Mutating a minibinder against a Cyanovirin-N domain-containing protein

The target was a Cyanovirin-N domain-containing protein from Cladorrhinum samala.

Target sequence: MKFTLATITLGLAALPEFASAAGNFLASCKDIYWINPNFLVATCKKKDGTWMKTRQDMNLCIGLIGDWILYAEDEGHAFYDLPWGVGGAELEGAVITTYGDLDRSSMSKLDLNTMVENRDGYMWCMGHRSAPYSGK

Starting binder sequence: SPEDDMKKALEIVFRQIAELEAAGALGDPDNNYVKQLKQLIEYVIQYAKKHGMDDSVELLKSLQ

Backbone model:
């Protein structure tokens, strides 16, 4: 009598810290910049050692509270209402700074290195994979 | 409205606490989501103070 040993190990990366919260893309991505209103661009190292330029729609990964507080949120769609470069937000390195008023006395920062992961040259956040990108 | 925004903020904060607690990660200061939650609480406190929501400020401070 022969039975196929089927080890049923459906490992689910069910919690944000398993799949979408790994972060640390700065360890293997470079040349990071933003394309208004919502795109993160980086050049990331693939498993085979070559580099790929890639672009992520951050509306899939970031939500907005009160016109200026950015936070990690699946399908948060923050950037439909948050203007880049005028009246509210700027990216320096991998840190987005947003301001709640014109005199910049209310401020928040979101460090994308806590939420964006490189997997084989693609940027991943909140379970969403970026796309190859060839633009400037 | 500020009141609706604060309700959303509190719901998000408590959801993130519950998720981190369920994963056994809430006490790990090096967990990236724990770091994010701590920063989010600080910014939501600033929002509550800006809008005179003293009860919310006290509640949020108790989570720190």
């Amino acid at each position: 009598m022969k039975f196929t040993l089927a080890t049923i190990t459906l490992g689910l990366a069910a919690l944000p810290e398993f799949a979408s919260a790994a972060g640390n893309f700065l360890a293997s991505c470079k040349d990071i910049y933003w394309i208004n209103p919502n795109f993160l661009v980086a050049t990331c190292k693939k498993k085979d050692g070559t580099w790929m330029k890639t672009r992520q729609d951050m509306n899939l990964c970031i939500g907005l509270i009160g016109d200026w507080i950015l936070y990690a949120e699946d399908e948060g769609h923050a950037f439909y209402d948050l203007p880049w470069g005028v009246g509210g937000a700027e990216l320096e390195g991998a840190v987005i700074t947003t301001y709640g008023d014109l005199d910049r006395s209310s401020m928040s920062k979101l460090d994308l290195n806590t939420m964006v992961e490189n997997r084989d040259g693609y940027m991943w956040c909140m379970g969403h994979r970026s796309a190859p990108y060839s633009g400037k | 409205s500020p009141e609706d925004d604060m309700k959303k903020a509190l719901e998000i904060v408590f959801r993130q606490i519950a998720e981190l607690e369920a994963a056994g990660a809430l006490g790990d200061p090096d967990n990236n989501y724990v770091k994010q939650l701590k920063q989010l609480i600080e910014y939501v406190i600033q929002y509550a103070k800006k809008h005179g929501m003293d009860d919310s400020v006290e509640l949020l401070k108790s989570l720190q």

Every structure here was modeled, and every effect on binding is an estimate that no experiment has checked.

1. The first step was Asn31Gln + Tyr47Asn. The binder's Asn31, in a loop, had no steady partner, while Tyr47 on helix 2 lay against the target's Gly66, Trp68 and Ile69. Predicted binding was weaker, so the starting design stayed. Gln31 found no partner, Asn47 reached only Trp68, and the binder shifted. A small amide probably could not cover this nonpolar patch as the ring had.

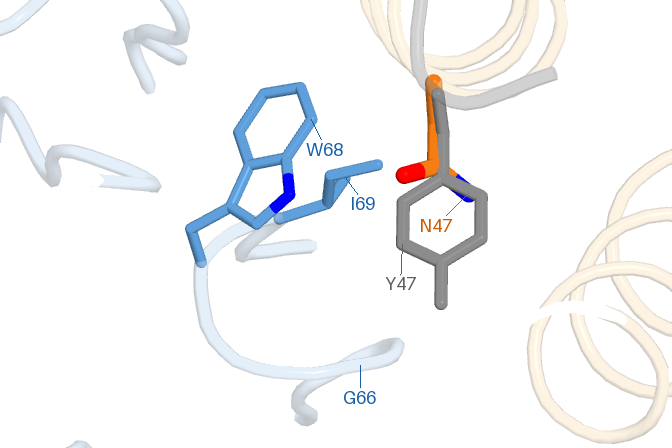
Tyr47Asn, with the old side chain gray, the new one orange, and the target's Gly66, Trp68 and Ile69 blue. These views use one predicted model apiece and draw its polar contacts as dashes; the text counts only contacts that most of the models share.

2. Glu58Lys reversed a charge on helix 3, at a position with no lasting target contact. Predicted binding was about the same, and the mutation was dropped. The lysine made no contact either, which likely explains why the charge mattered so little.

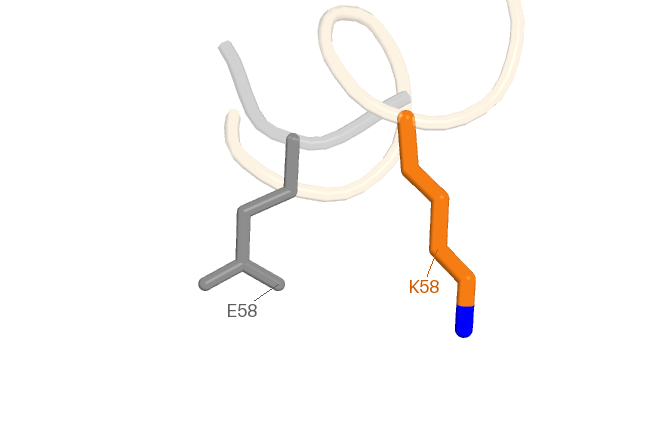
Glu58Lys, with no target residue near enough to draw.

3. Next came Asn32Thr + Tyr43Trp, on helix 2. Asn32 hydrogen-bonded to the target's Ala22 backbone and touched Thr114; Tyr43 rested against its Ile69, Met107, Ser108 and Lys109 and hydrogen-bonded to the Lys109 backbone. The pair weakened predicted binding and was discarded. Thr32 kept its partners and added a backbone bond to Thr114, but Trp43 lost Ile69 and the Lys109 bond. The bulkier ring may have fitted poorly, though neither mutation was tested alone.

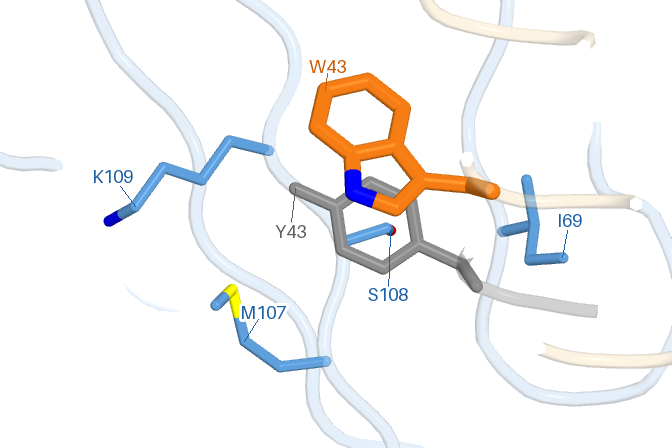
Tyr43Trp beside the target's Ile69, Met107, Ser108 and Lys109.

4. Lys8Arg + Tyr43Val changed that same tyrosine and a helix 1 lysine that hydrogen-bonded to the target's Leu64 backbone. Predicted binding was essentially unchanged, and neither was kept. Arg8 only grazed the target's Tyr71, while Val43 met its Trp68, Ile69 and Ser108. Nonpolar contact from the valine perhaps offset the lost hydrogen bonds.

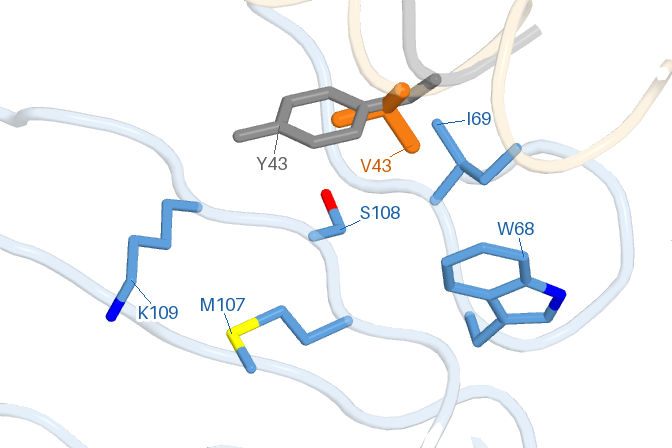
Tyr43Val among the target's Trp68, Ile69, Met107, Ser108 and Lys109.

5. Leu40Gln replaced a helix 2 leucine that sat against the target's Tyr71. Predicted binding was far weaker, and the leucine stayed. With glutamine, the binder could not be placed reliably, suggesting that a polar amide was a poor match for this hydrophobic spot.

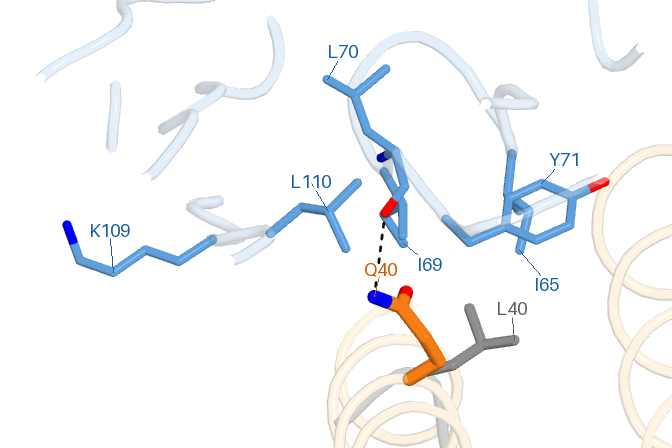
Leu40Gln with nearby target residues, including Ile65, Ile69, Leu70 and Tyr71.

6. In Ala9Asp + Tyr43Glu, acids replaced Ala9, on helix 1 against the target's Ile65, and Tyr43, against its Ile69 and Met107 to Lys109. The result was much weaker predicted binding, and both were rejected. No trustworthy binding arrangement emerged. Burying a charge beside Ile65 was a plausible cause, but the glutamate may also have contributed.

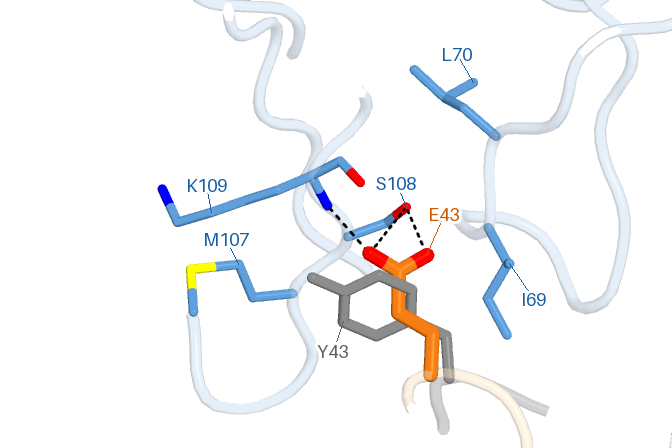
Tyr43Glu near the target's Ile69, Leu70, Met107, Ser108 and Lys109.

7. Tyr33Thr removed a helix 2 ring that touched the target's Glu17. Predicted binding held roughly level, leaving the start as the best design so far. Thr33 just brushed the target's Ala19, and the binder's Asn32 traded its backbone partner Ala22 for Ala21 and Thr114. The ring was apparently contributing little.

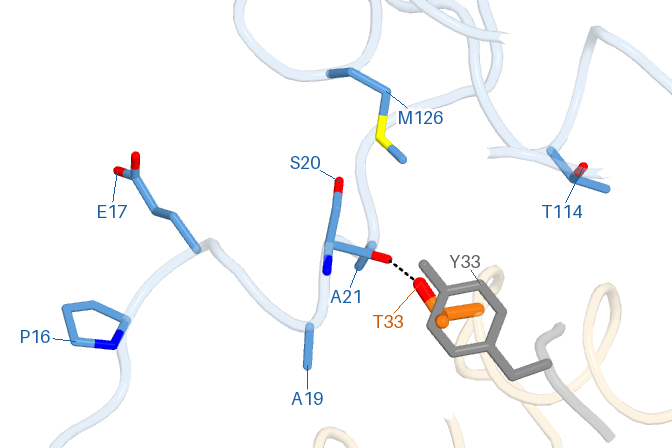
Tyr33Thr with surrounding target residues, including Glu17, Ala19, Ala21 and Thr114.

8. Val13Ile + Ala25Thr altered a helix 1 position and a loop position, neither in steady contact with the target. Predicted binding grew stronger, and both were carried forward. Ile13 still had no partner, but Thr25 hydrogen-bonded to the target's Phe18 backbone and touched Ala19. The binder's Asn31 also gained a bond to the target's Ser20 backbone, and Tyr33 reached Ala72. The threonine may have anchored the loop, although isoleucine could have helped within the binder.

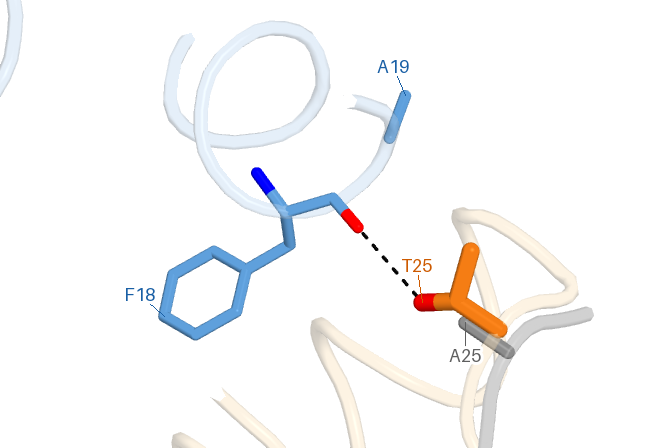
Ala25Thr by the target's Phe18 and Ala19, with the old binder superimposed on the new pose.

9. Val44Ala trimmed a helix 2 residue that only skimmed the target's Ile69. This gave weaker predicted binding, so valine remained. Ala44 had no steady contact, and the binder's Ala23 came away from the target's Ala19. Valine may have supported the binder's own packing as well as the interface.

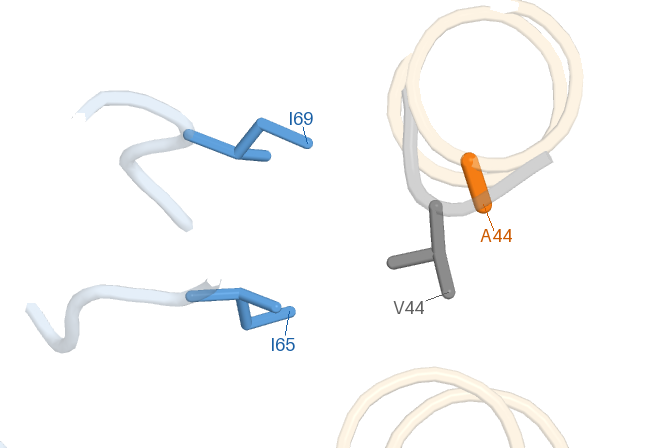
Val44Ala opposite the target's Ile65 and Ile69.

10. Tyr33Lys replaced a ring that by now touched the target's Glu17, Phe18, Ala22, Ala72 and Met126. Predicted binding hardly moved, and tyrosine was retained. Lys33 held none of those contacts, and the binder's Leu20 and Thr25 lost their hold on Phe18. The contacts did not explain why so much could be lost at so little cost.

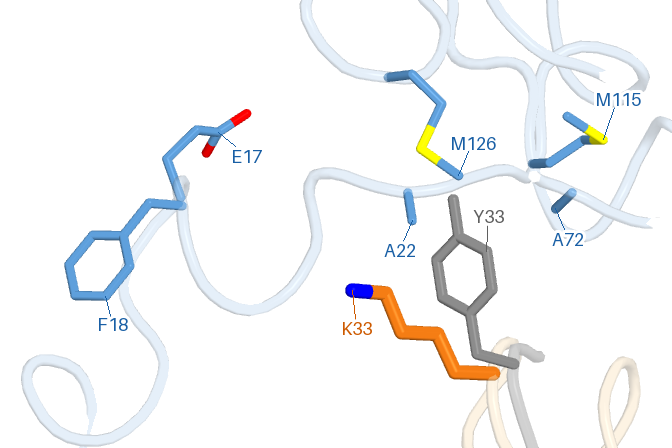
Tyr33Lys amid the target's Glu17, Phe18, Ala22, Ala72, Met115 and Met126.

11. Arg15Lys + Leu20Ala changed helix 1, where Arg15 formed a salt bridge with the target's Glu73 and Leu20 leaned on its Phe18. Binding was predicted to be weaker, and the pair was set aside. Lys15 lost the bridge despite keeping the charge, Ala20 scarcely reached Phe18, and the binder's Thr25 lost its contacts. Shorter reach at either position could have been responsible.

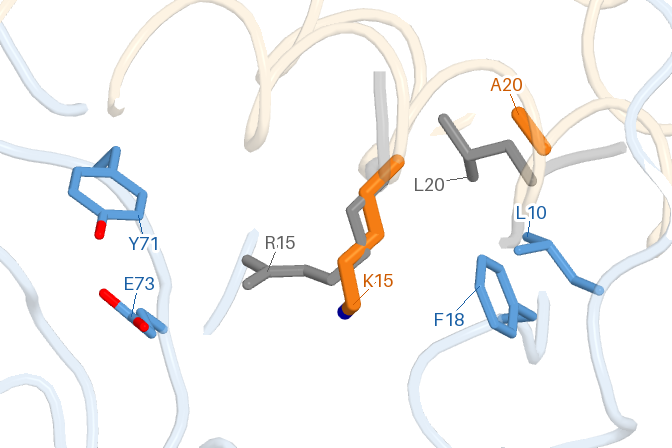
Arg15Lys + Leu20Ala with the target's Leu10, Phe18, Tyr71 and Glu73.

12. Tyr33Met returned to the ring lying among the target's Glu17, Phe18, Ala22, Ala72 and Met126. Predicted binding was stronger, making this the best design so far. Met33 settled against the target's Phe18, Ala21, Thr114 and Met115. Elsewhere, the binder's Gln46 gained a hydrogen bond to the target's Met107 backbone, and helix 1 rearranged its contacts around Phe18. A flexible, nonpolar chain probably fitted this largely hydrophobic surface better than a rigid ring.

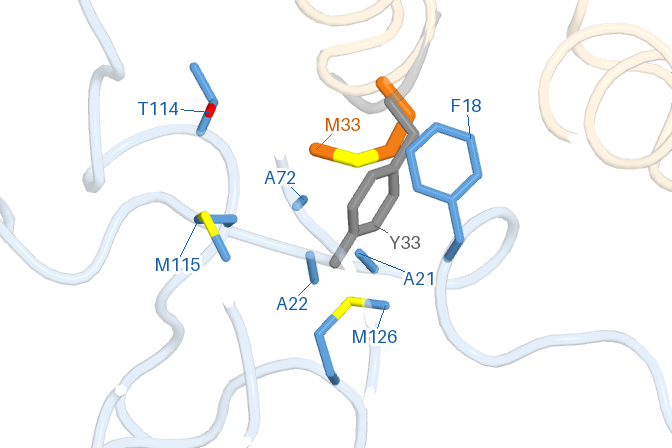
Tyr33Met with target residues including Phe18, Ala21, Thr114 and Met115.

13. Met33Lys + Lys38Thr exchanged that methionine, with its newly made contacts, and a helix 2 lysine that had no steady partner. Predicted binding weakened, and neither mutation survived. Lys33 made only a hydrogen bond to the target's Glu17 backbone, Thr38 stayed out of contact, and the binder shifted. Since lysine had earlier only matched tyrosine, losing methionine's nonpolar fit was the likely cause.

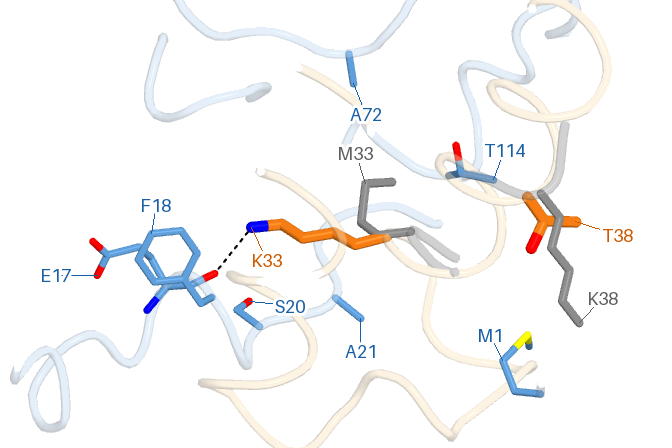
Met33Lys + Lys38Thr with target residues including Glu17, Phe18, Ala21 and Thr114.

14. Tyr43Thr shortened the residue that spanned the target's Ile69 and Met107 to Lys109 and bonded to the Lys109 backbone. Weaker predicted binding followed, so it was not adopted. Thr43 touched the target's Trp68, Ile69 and Ser108 without that bond, and helix 1 lost contacts with the target's Pro16 and Phe18. Valine had met the same partners; threonine, being more polar, perhaps compensated less well for the missing bond.

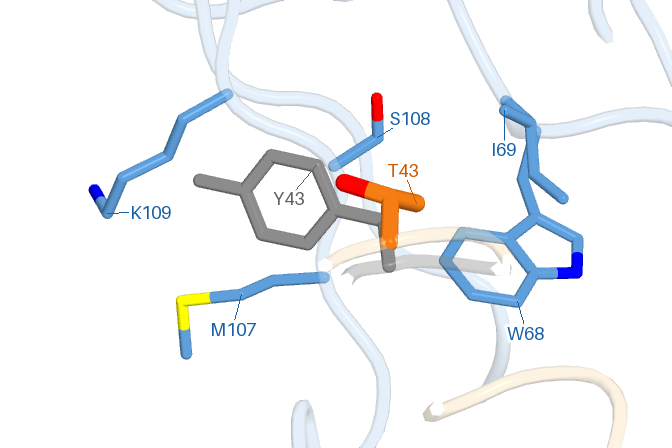
Tyr43Thr alongside the target's Trp68, Ile69, Met107, Ser108 and Lys109.

15. This step combined Leu20Ile + Met33Gln. Leu20 touched the target's Phe18 and Ala19, and Met33 its Phe18, Ala21, Thr114 and Met115. Predicted binding came out weaker, and both were dropped. Neither new residue kept a steady contact. Isoleucine's different branching, glutamine's polarity, or both may have spoiled the fit around Phe18.

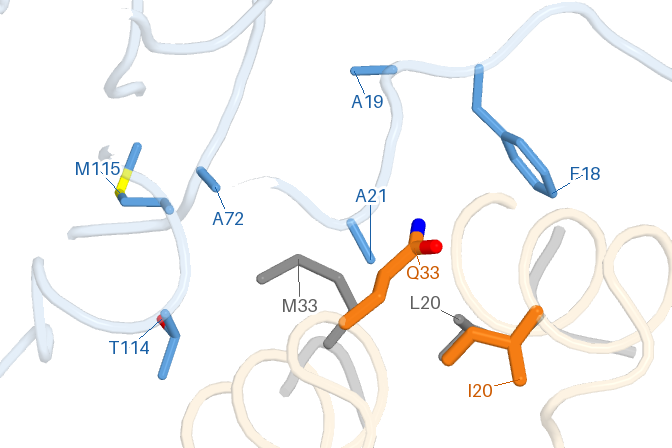
Leu20Ile + Met33Gln near the target's Phe18, Ala19, Ala21, Ala72, Thr114 and Met115.

16. Ile41Gln + Gln64Ser involved a helix 2 residue and the binder's C-terminal residue, neither with a regular target partner. Predicted binding became far weaker, and the pair was rejected. The new residues also lacked partners, and scattered contact changes elsewhere did not readily explain so large a loss. Ile41 may have belonged to the binder's hydrophobic core, where glutamine would unsettle the fold.

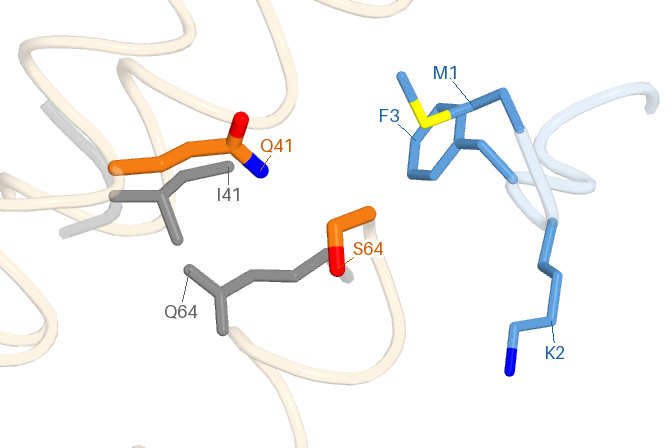
Ile41Gln + Gln64Ser with the target's Met1, Lys2 and Phe3.

17. Ala9Leu + Leu63Ser enlarged the alanine facing the target's Ile65 and replaced a helix 3 leucine with no steady target contact. The prediction was for weaker binding, so neither was kept. Leu9 reached both Ile65 and Ile69, but the binder's Tyr43 lost Ile69 and its Lys8 lost the bond to the target's Leu64. Leucine may have crowded the interface, or serine may have loosened the helical bundle.

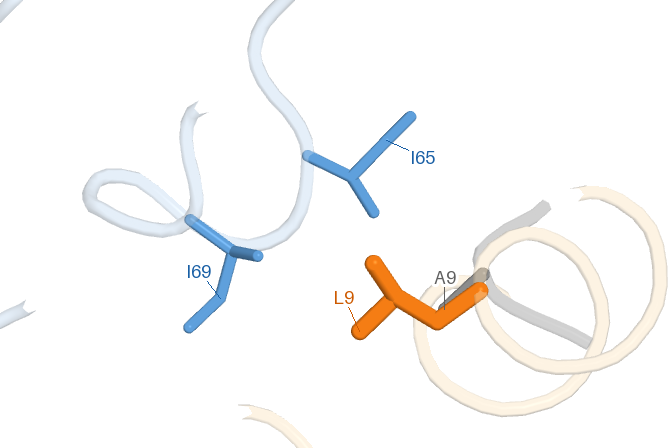
Ala9Leu facing the target's Ile65 and Ile69.

18. Tyr43Asp put a short acid in place of the ring that contacted the target's Ile69, Met107, Ser108 and Lys109. Predicted binding strengthened, and the mutation was carried forward. Asp43 still touched Ile69 and Ser108, kept a hydrogen bond to the Lys109 backbone and added one to Ser108. The binder's Lys35 and Gln36 gained contacts with the target's Thr114, while helix 1 lost contacts with Pro16 and Phe18. Aspartate probably had the length and geometry to accept these bonds; the longer glutamate had been tried only alongside Ala9Asp.

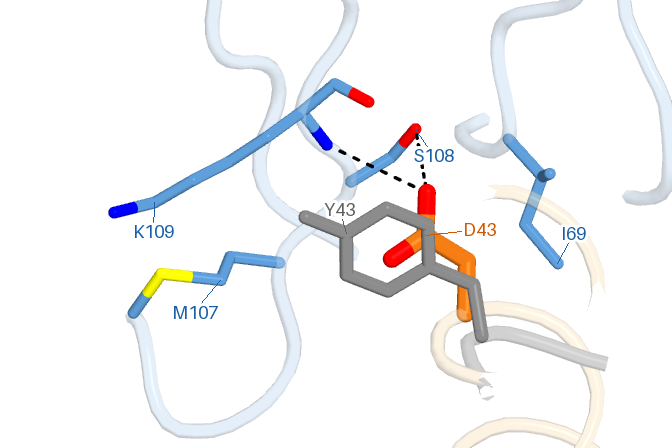
Tyr43Asp next to the target's Ile69, Met107, Ser108 and Lys109.

19. Leu40Ala cut back the leucine resting on the target's Tyr71. Predicted binding was much weaker, and leucine was retained. As with glutamine, the binder had no dependable placement. Together, these results suggested that the position needed both bulk and hydrophobicity.

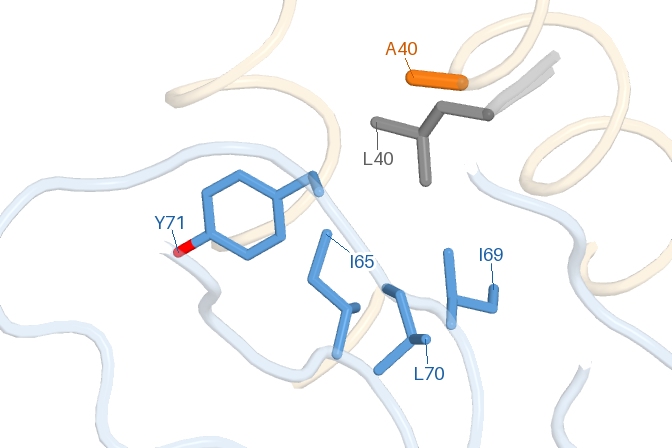
Leu40Ala with the target's Ile65, Ile69, Leu70 and Tyr71.

The best design overall came from step 18 and carried Val13Ile + Ala25Thr + Tyr33Met + Tyr43Asp. Its predicted binding was far stronger than that of the start, and its interface was modeled with confidence.

Final binder sequence: SPEDDMKKALEIIFRQIAELEAAGTLGDPDNNMVKQLKQLIEDVIQYAKKHGMDDSVELLKSLQ

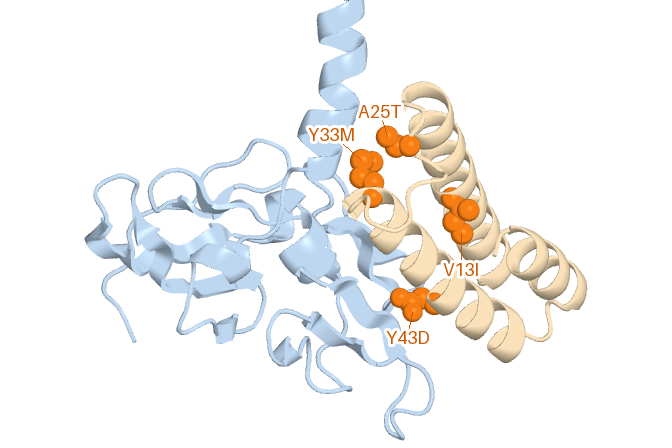
The whole final complex, with the target pale blue, the binder pale orange, and side chains that differ from the start as orange spheres.

The predictions favored a binder that covered the target's hydrophobic stretch from Ile65 to Tyr71. That meant a bulky aliphatic Leu40 against Tyr71, Ile12 against Ile65 and Tyr71, and probably a small Ala9 and an aromatic Tyr47, although those two were changed only in paired mutations.

Around that center, the favored side chains were polar. The binder's Asp43 bonded to the target's Ser108 and Lys109 backbone, outperforming tyrosine and threonine. Arg15 and Lys50 formed salt bridges with the target's Glu73 and Asp101, while Lys8, Gln36 and Gln46 bonded to its backbone at Leu64, Thr114 and Met107. Position 33 favored methionine, but its partners varied, and it ended against the target's Ser20. The binder's contacts with Phe18, including that of Thr25, did not persist, making them a less certain guide.

The predictions argued most clearly against a small or polar residue at binder position 40, and also against threonine at 43 and alanine at 44. More tentatively, they discouraged charge or bulk at position 9, and polar replacements for hydrophobic residues such as Ile41, which may hold the binder in shape without touching the target.